# Reshaping an antibody Fv against a Legionella immunoglobulin-like domain protein

The starting design was an antibody Fv set against strands and loops of its target, a Legionella protein with a bacterial immunoglobulin-like domain. All structures and binding outcomes here were computed, not measured.

Target sequence: MLNKLLVTGFTIVSLFVPHYALAQDDSCEVQVAVASPPIGLDQSVAFNVTNDNGLSKSIIMNGGDRPRIIGKLTCSPLPYNISATAYFTPQYEGLSGIRNQPIGECVLKAGPVVLNGSNNSVAVVFPNDFICNH

Starting design: VH: QVQLQQSGAELMNPGASVKISCKSTGYSSTSILIEWVKQRPGHGLEWMGEILLGAPYTNHNEKFKGKAIFTADASSNTAYMELSSLTSEDSAVYYCARANLELDNVMDYWGQGTLVTVSA VL: DVLMTQTPLSLPVSLGDQASISCRSSQTIVNQDGEDLIEWYLQKPGQSPKLLIYKASNRFSGVPDRVSGSGSGTDFTLKISRVEAEDLGVYYCFQSFSRRGTFGGGTKLEIK

Numbering runs sequentially along each chain, and binder residues are marked VH or VL. VH made most of the contacts. VH Glu35 and VH Glu50 formed salt bridges with target Arg66, while VH Leu33, VH Tyr57 and VH Leu101 gathered around target Pro67. CDR-H1 hydrogen-bonded to target Ser121, and CDR-H2 lay across target Ala123 and Val125.

## The heavy-chain loops and target Arg66

Step 1 was VH Ser31Tyr/Glu50Gln/Pro56His. The serine had grazed target Gln31 and Ser121 through Ala123, the glutamate had paired with target Arg66, and the proline had rested on target Val125, Asn128 and Asp129. Predicted binding was unchanged. The tyrosine packed where the serine had grazed, and VH His56 made a backbone hydrogen bond to target Asn128. However, the VH Glu50 salt bridge and the hydrogen bonds from VH Thr30 to target Ser121 were lost, perhaps cancelling the additions. The starting design remained the running best.

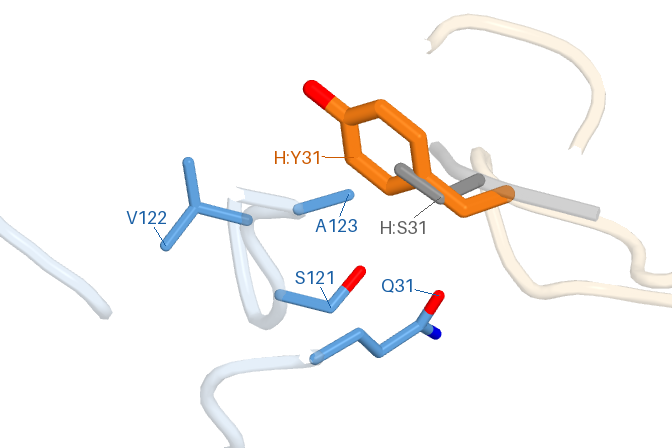
VH Ser31Tyr beside target Gln31, Ser121, Val122 and Ala123, with the old side chain gray, the new one orange and target residues blue. These views use one predicted model apiece and draw its polar contacts as dashes; a bond that most other predictions lack is treated as absent in the text.

Step 2 combined VH Asn105Leu with VL Gly101Pro. The asparagine had hydrogen-bonded to the backbone of target Pro67, and the glycine had made no lasting contact. The calculation favored the pair, which became the running best. Both new residues packed against target Arg66, although VH Thr30 lost its hydrogen bonds to target Ser121. Nonpolar side chains can cover an arginine's hydrocarbon stem, a plausible benefit, but this step did not separate the two changes.

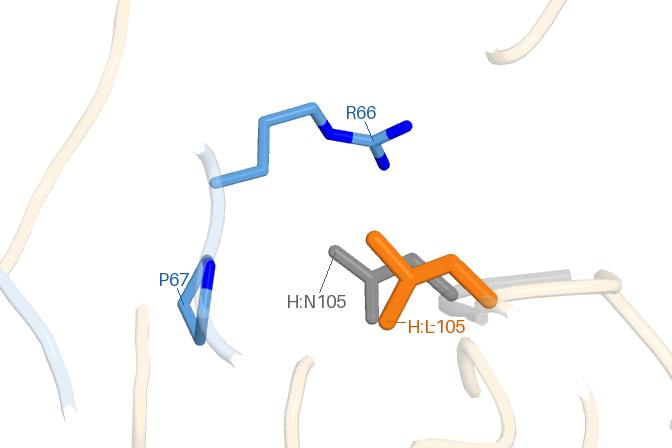
VH Asn105Leu beside target Arg66 and Pro67.

Step 3 introduced VH Ala55Lys/Pro56Val in CDR-H2, where the alanine had touched target Ala123 and the proline target Val125 and Asn128. Predicted affinity was higher, and both changes were carried forward. VH Lys55 lay along target Ala123 and Val125, hydrogen-bonded to the backbone of the former, and formed a salt bridge with target Asp129. VH Val56 kept contact with target Asn128. Lysine seemed well suited to crossing a nonpolar patch to reach an acid, though the valine may have contributed.

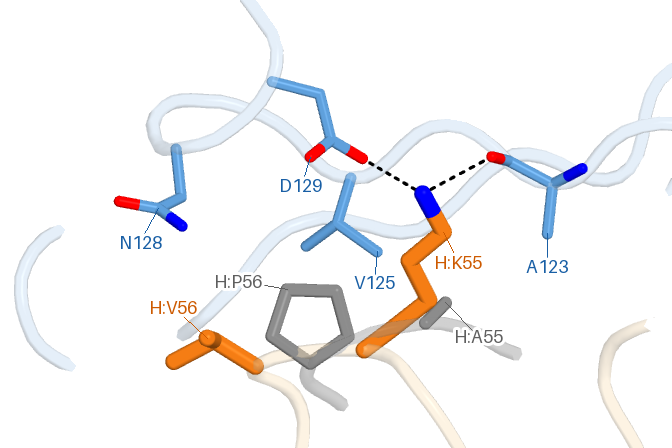
VH Ala55Lys/Pro56Val with target Ala123, Val125, Asn128 and Asp129.

Step 4 was VH Thr30Ala/Leu105Asn. The threonine had by now only brushed target Ser121, and the leucine had covered target Arg66. There was no clear predicted gain or loss, so the running best stood. The alanine made only faint contacts, and the restored asparagine regained its hydrogen bond to the backbone of target Pro67. This hinted that VL Pro101 had mattered more than the leucine in step 2, although the accompanying change left that uncertain.

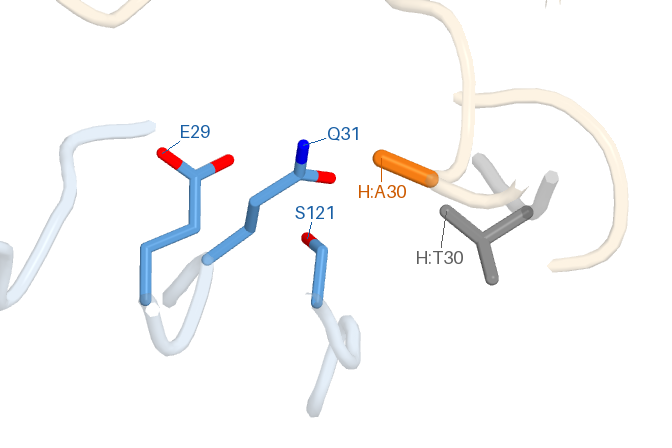
VH Thr30Ala near target Glu29, Gln31 and Ser121.

## The light-chain edge and neighboring VH positions

Step 5 made VL Phe60Tyr/Arg99Ser. The phenylalanine had no steady contact, while the arginine had leaned on target Leu41 and Gly64. The calculation was indifferent, and neither change was kept. The tyrosine also stayed clear of the target, and the serine only skimmed target Gly64 and Arg66. The arginine's packing therefore appeared dispensable.

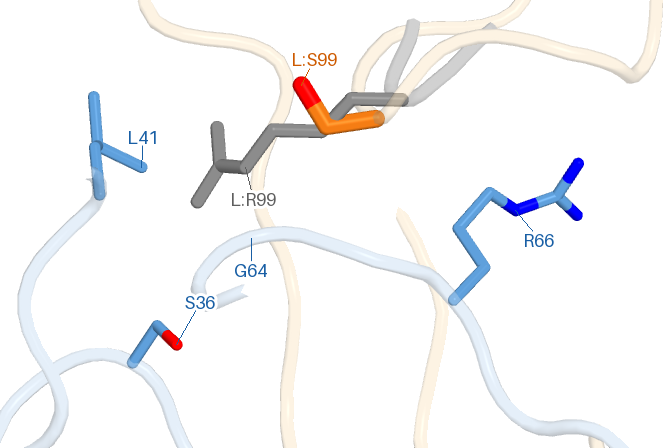
VL Arg99Ser with target Ser36, Leu41, Gly64 and Arg66.

Step 6 paired VH Leu52Gly with VL Gln32Lys. The leucine had lightly touched target Ala33 and Val125, and the glutamine target Arg68. Predicted binding was reduced, and the pair was dropped. The lysine put a positive charge near target Arg68, the glycine made no steady contact, and VH Tyr57 lost its packing against target Val34. Charge repulsion, a looser CDR-H2, or both could have been responsible.

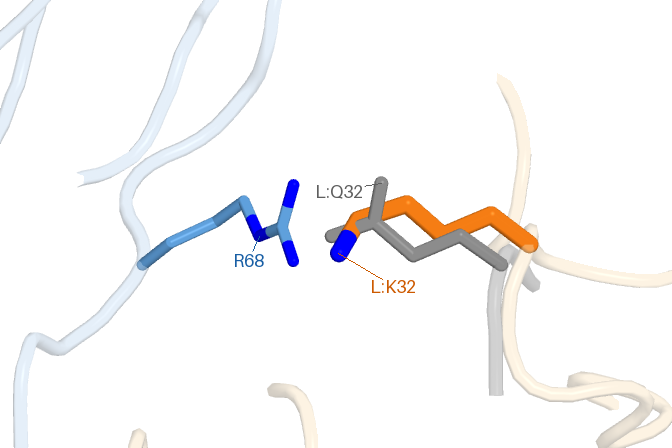
VL Gln32Lys beside target Arg68.

Step 7 joined VH Leu105Asp to VL Arg99Tyr, replacing residues that had rested on target Arg66 and on target Leu41 and Gly64, respectively. The result was a predicted loss. Both replacements kept those contacts, but the aspartate formed no salt bridge, and VH Leu101 lost its packing with target Arg68 and Ile69. With two VH glutamates already on target Arg66, another acid may have paid the cost of shedding water for little return.

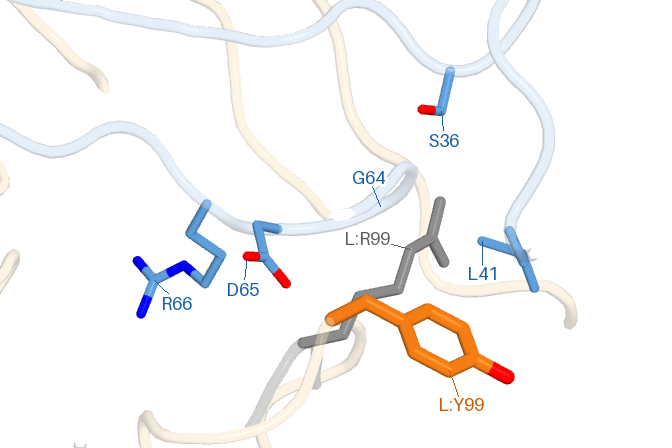
VL Arg99Tyr among target Leu41, Gly64, Asp65 and Arg66.

## Around target Gln31, Arg66 and Pro67

Step 8 was VH Ser31Ala/Ile32Leu. The serine had grazed target Gln31 and Ala123, and the isoleucine had no stable contact. Predicted affinity stayed about level, leaving the running best in place. The contacts were also the same, suggesting that the serine hydroxyl added little.

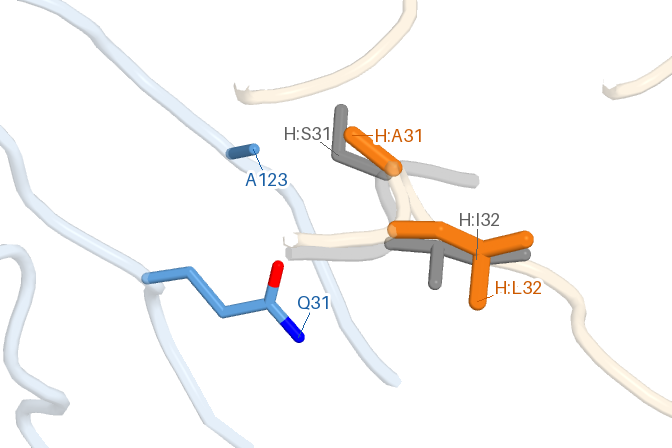
VH Ser31Ala/Ile32Leu near target Gln31 and Ala123.

Step 9 combined VH Leu52Phe/Leu101Arg with VL Ser96Glu. VH Leu101 had nestled among target Gln31, Pro67, Arg68 and Ile69. VH Leu52 had only brushed target Ala33 and Val125, as had VL Ser96 target Arg66. The calculation strongly disfavored this set. The phenylalanine gained packing, and the glutamate stayed marginal. The arginine hydrogen-bonded to target Gln31 but gave up target Pro67 and Arg68, while VH Glu102 lost its packing against target Glu29 and Ile69. Placing a charge in the leucine's largely nonpolar seat was a likely cause, though not an isolated one.

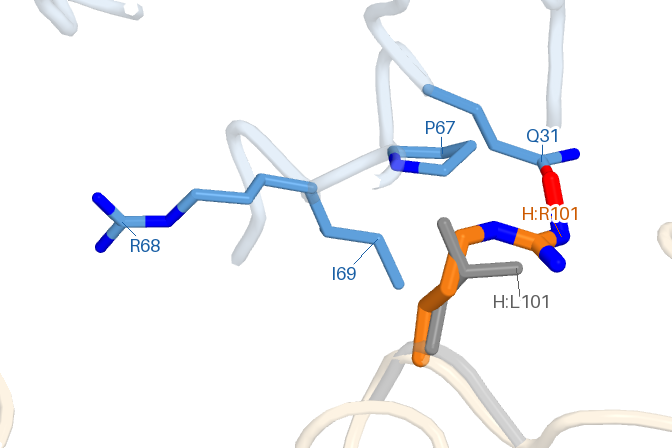
VH Leu101Arg with target Gln31, Pro67, Arg68 and Ile69.

Step 10 brought VH Glu35Trp and VL Gln32Asp. The glutamate had formed a salt bridge with target Arg66, and the glutamine had just reached target Arg68. A large predicted loss followed. The tryptophan packed against target Arg66 but could not pair with its charge, and the aspartate scarcely met target Arg68. New contacts elsewhere, including a salt bridge from VL Arg99 to target Asp65, did not compensate. The lost charge pair, or the bulk replacing it, probably explained the result.

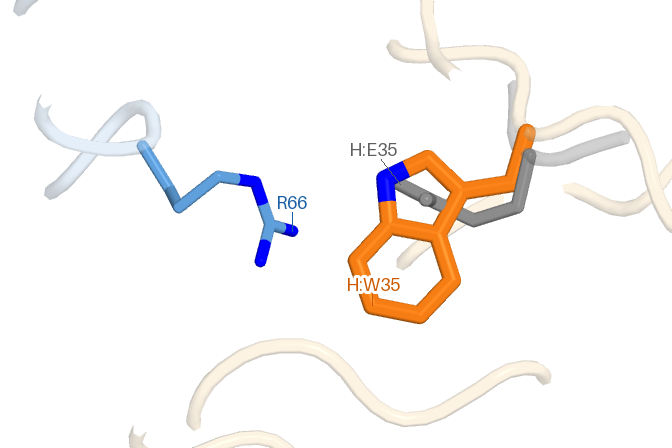
VH Glu35Trp beside target Arg66.

Step 11 was VH Ser29Gln/Leu105Tyr. The serine had sat at the edge of target Asn120, and the leucine against target Arg66. Predicted binding was essentially unchanged, and the changes were not kept. The glutamine merely brushed target Ser118. The tyrosine packed against target Arg66 and Pro67 and hydrogen-bonded to their backbone, but VH Tyr57, VH Leu101 and VH Glu102 each lost some packing, possibly an even trade.

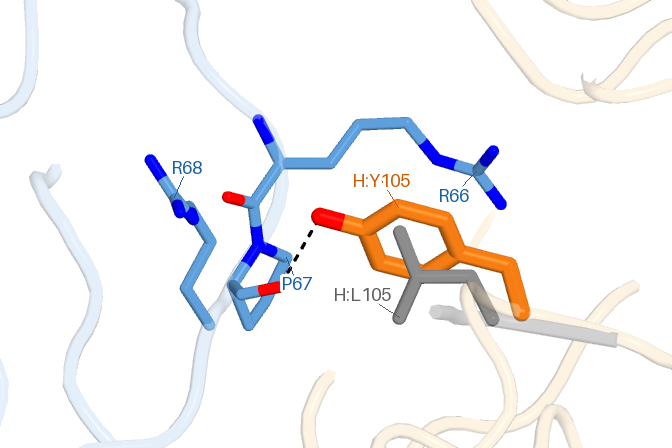
VH Leu105Tyr with target Arg66, Pro67 and Arg68.

## Charged residues across the site

Step 12 made VH Lys55Met/Leu105Glu. The lysine had engaged target Ala123, Val125 and Asp129, and the leucine target Arg66. Predicted affinity was much lower. Methionine preserved the nonpolar packing but lost both the salt bridge and the hydrogen bond. The glutamate, like the aspartate in step 7, touched target Arg66 without a salt bridge. Both the missing amine and the extra acid may have counted.

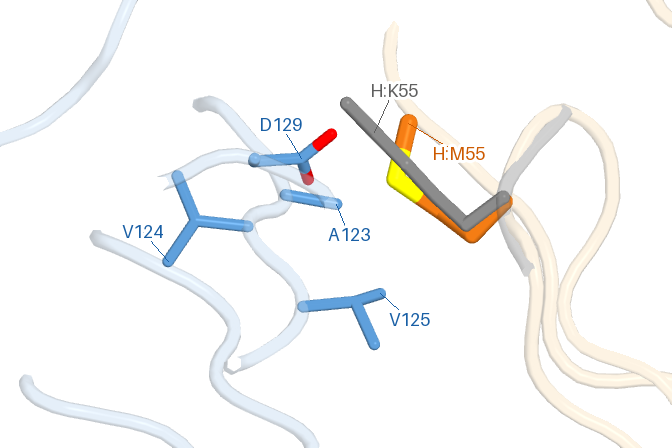
VH Lys55Met with target Ala123, Val124, Val125 and Asp129.

Step 13 was VL Gln32Glu/Arg99Ser. The glutamine had grazed target Arg68, and the arginine had lain on target Leu41 and Gly64. The calculation showed no real preference, so the running best stayed. The glutamate formed a salt bridge with target Arg68, while the serine again made only light contact. Since that serine had also been tolerated in step 5, the new bridge seemed to be worth little.

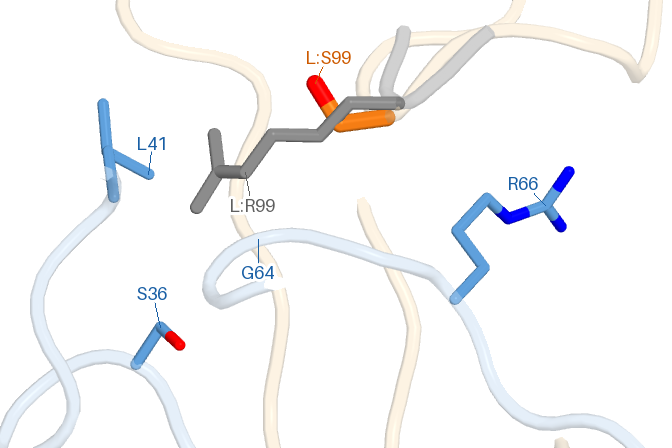
VL Arg99Ser near target Ser36, Leu41, Gly64 and Arg66.

Step 14 combined VH Ser29Lys/Thr30Gly with VL Ile38Leu. The serine and threonine had faintly touched target Asn120 and Ser121, respectively, and the isoleucine had no steady contact. Predicted binding improved, and all three changes entered the running best. VH Lys29 formed a salt bridge with target Glu29, hydrogen-bonded to the backbone of target Ser27, and packed against target Asn120 and Ser121. VH Ser31 gained a backbone hydrogen bond to target Gln31. The lysine was the likeliest contributor, although the glycine and leucine, with little or no contact, could have helped indirectly.

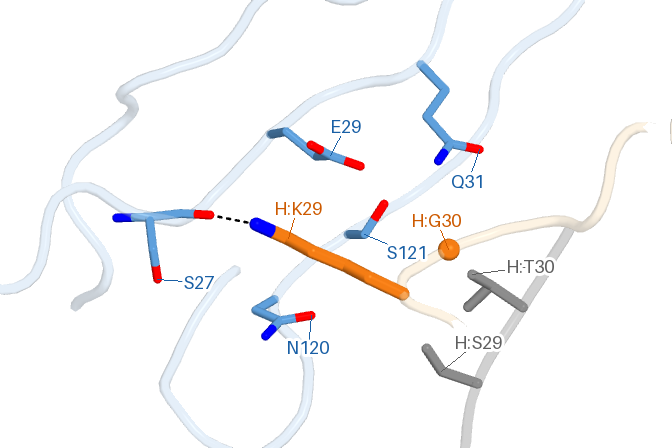
VH Ser29Lys/Thr30Gly, with the old binder laid onto the new pose, beside target Ser27, Glu29, Gln31, Asn120 and Ser121.

Step 15 was VH Tyr27His/Leu105Tyr. The original tyrosine had skimmed target Asn120, and the leucine had covered target Arg66. Predicted affinity held about steady, and neither change was adopted. The histidine made no lasting contact. VH Tyr105 again hydrogen-bonded to the backbone of target Arg66 and Pro67, while VH Tyr57 lost target Val34, apparently a trade like that in step 11.

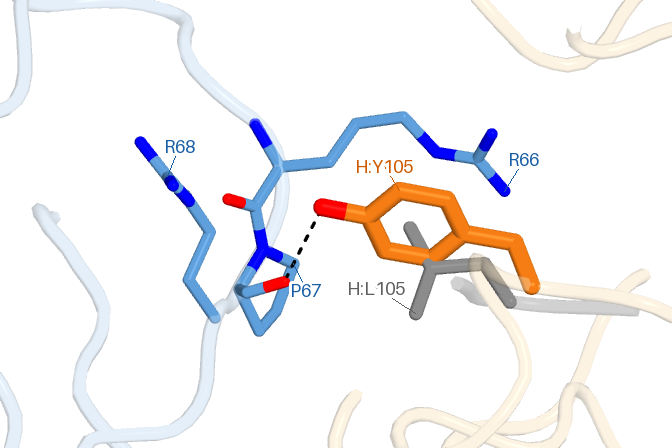
VH Leu105Tyr beside target Arg66, Pro67 and Arg68.

## The whole interface

The best design came from step 14 and carried VH Ser29Lys/Thr30Gly/Ala55Lys/Pro56Val/Asn105Leu and VL Ile38Leu/Gly101Pro. It showed a large predicted gain over the start, and its interface was modelled with confidence.

Final design: VH: QVQLQQSGAELMNPGASVKISCKSTGYSKGSILIEWVKQRPGHGLEWMGEILLGKVYTNHNEKFKGKAIFTADASSNTAYMELSSLTSEDSAVYYCARANLELDLVMDYWGQGTLVTVSA VL: DVLMTQTPLSLPVSLGDQASISCRSSQTIVNQDGEDLLEWYLQKPGQSPKLLIYKASNRFSGVPDRVSGSGSGTDFTLKISRVEAEDLGVYYCFQSFSRRPTFGGGTKLEIK

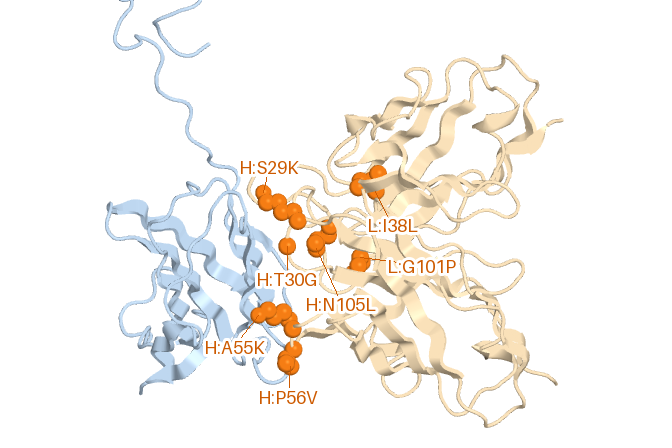
The final complex, with the target pale blue, the binder pale orange and side chains that differ from the start as orange spheres.

Because changes came in groups, the preferences of single positions remained inferences. The predictions favored acids at VH 35 and VH 50 facing target Arg66, though glutamine at VH 50 was tolerated in one combination, and proline at VL 101 against the same arginine. They favored keeping nonpolar packing around target Pro67 from VH Leu33, VH Tyr57 and VH Leu101, and adding long, positive side chains at VH 29 and VH 55 to reach target Glu29 and Asp129. VH 105 accepted uncharged leucine, asparagine or tyrosine, and VL 99 did not need a large residue.

The predictions disfavored designs with an acid at VH 105, arginine at VH 101, tryptophan at VH 35, methionine in place of VH Lys55, or lysine at VL 32 beside target Arg68. Both designs that replaced VH Leu52 also had lower predicted affinity, so leucine was the safer choice there.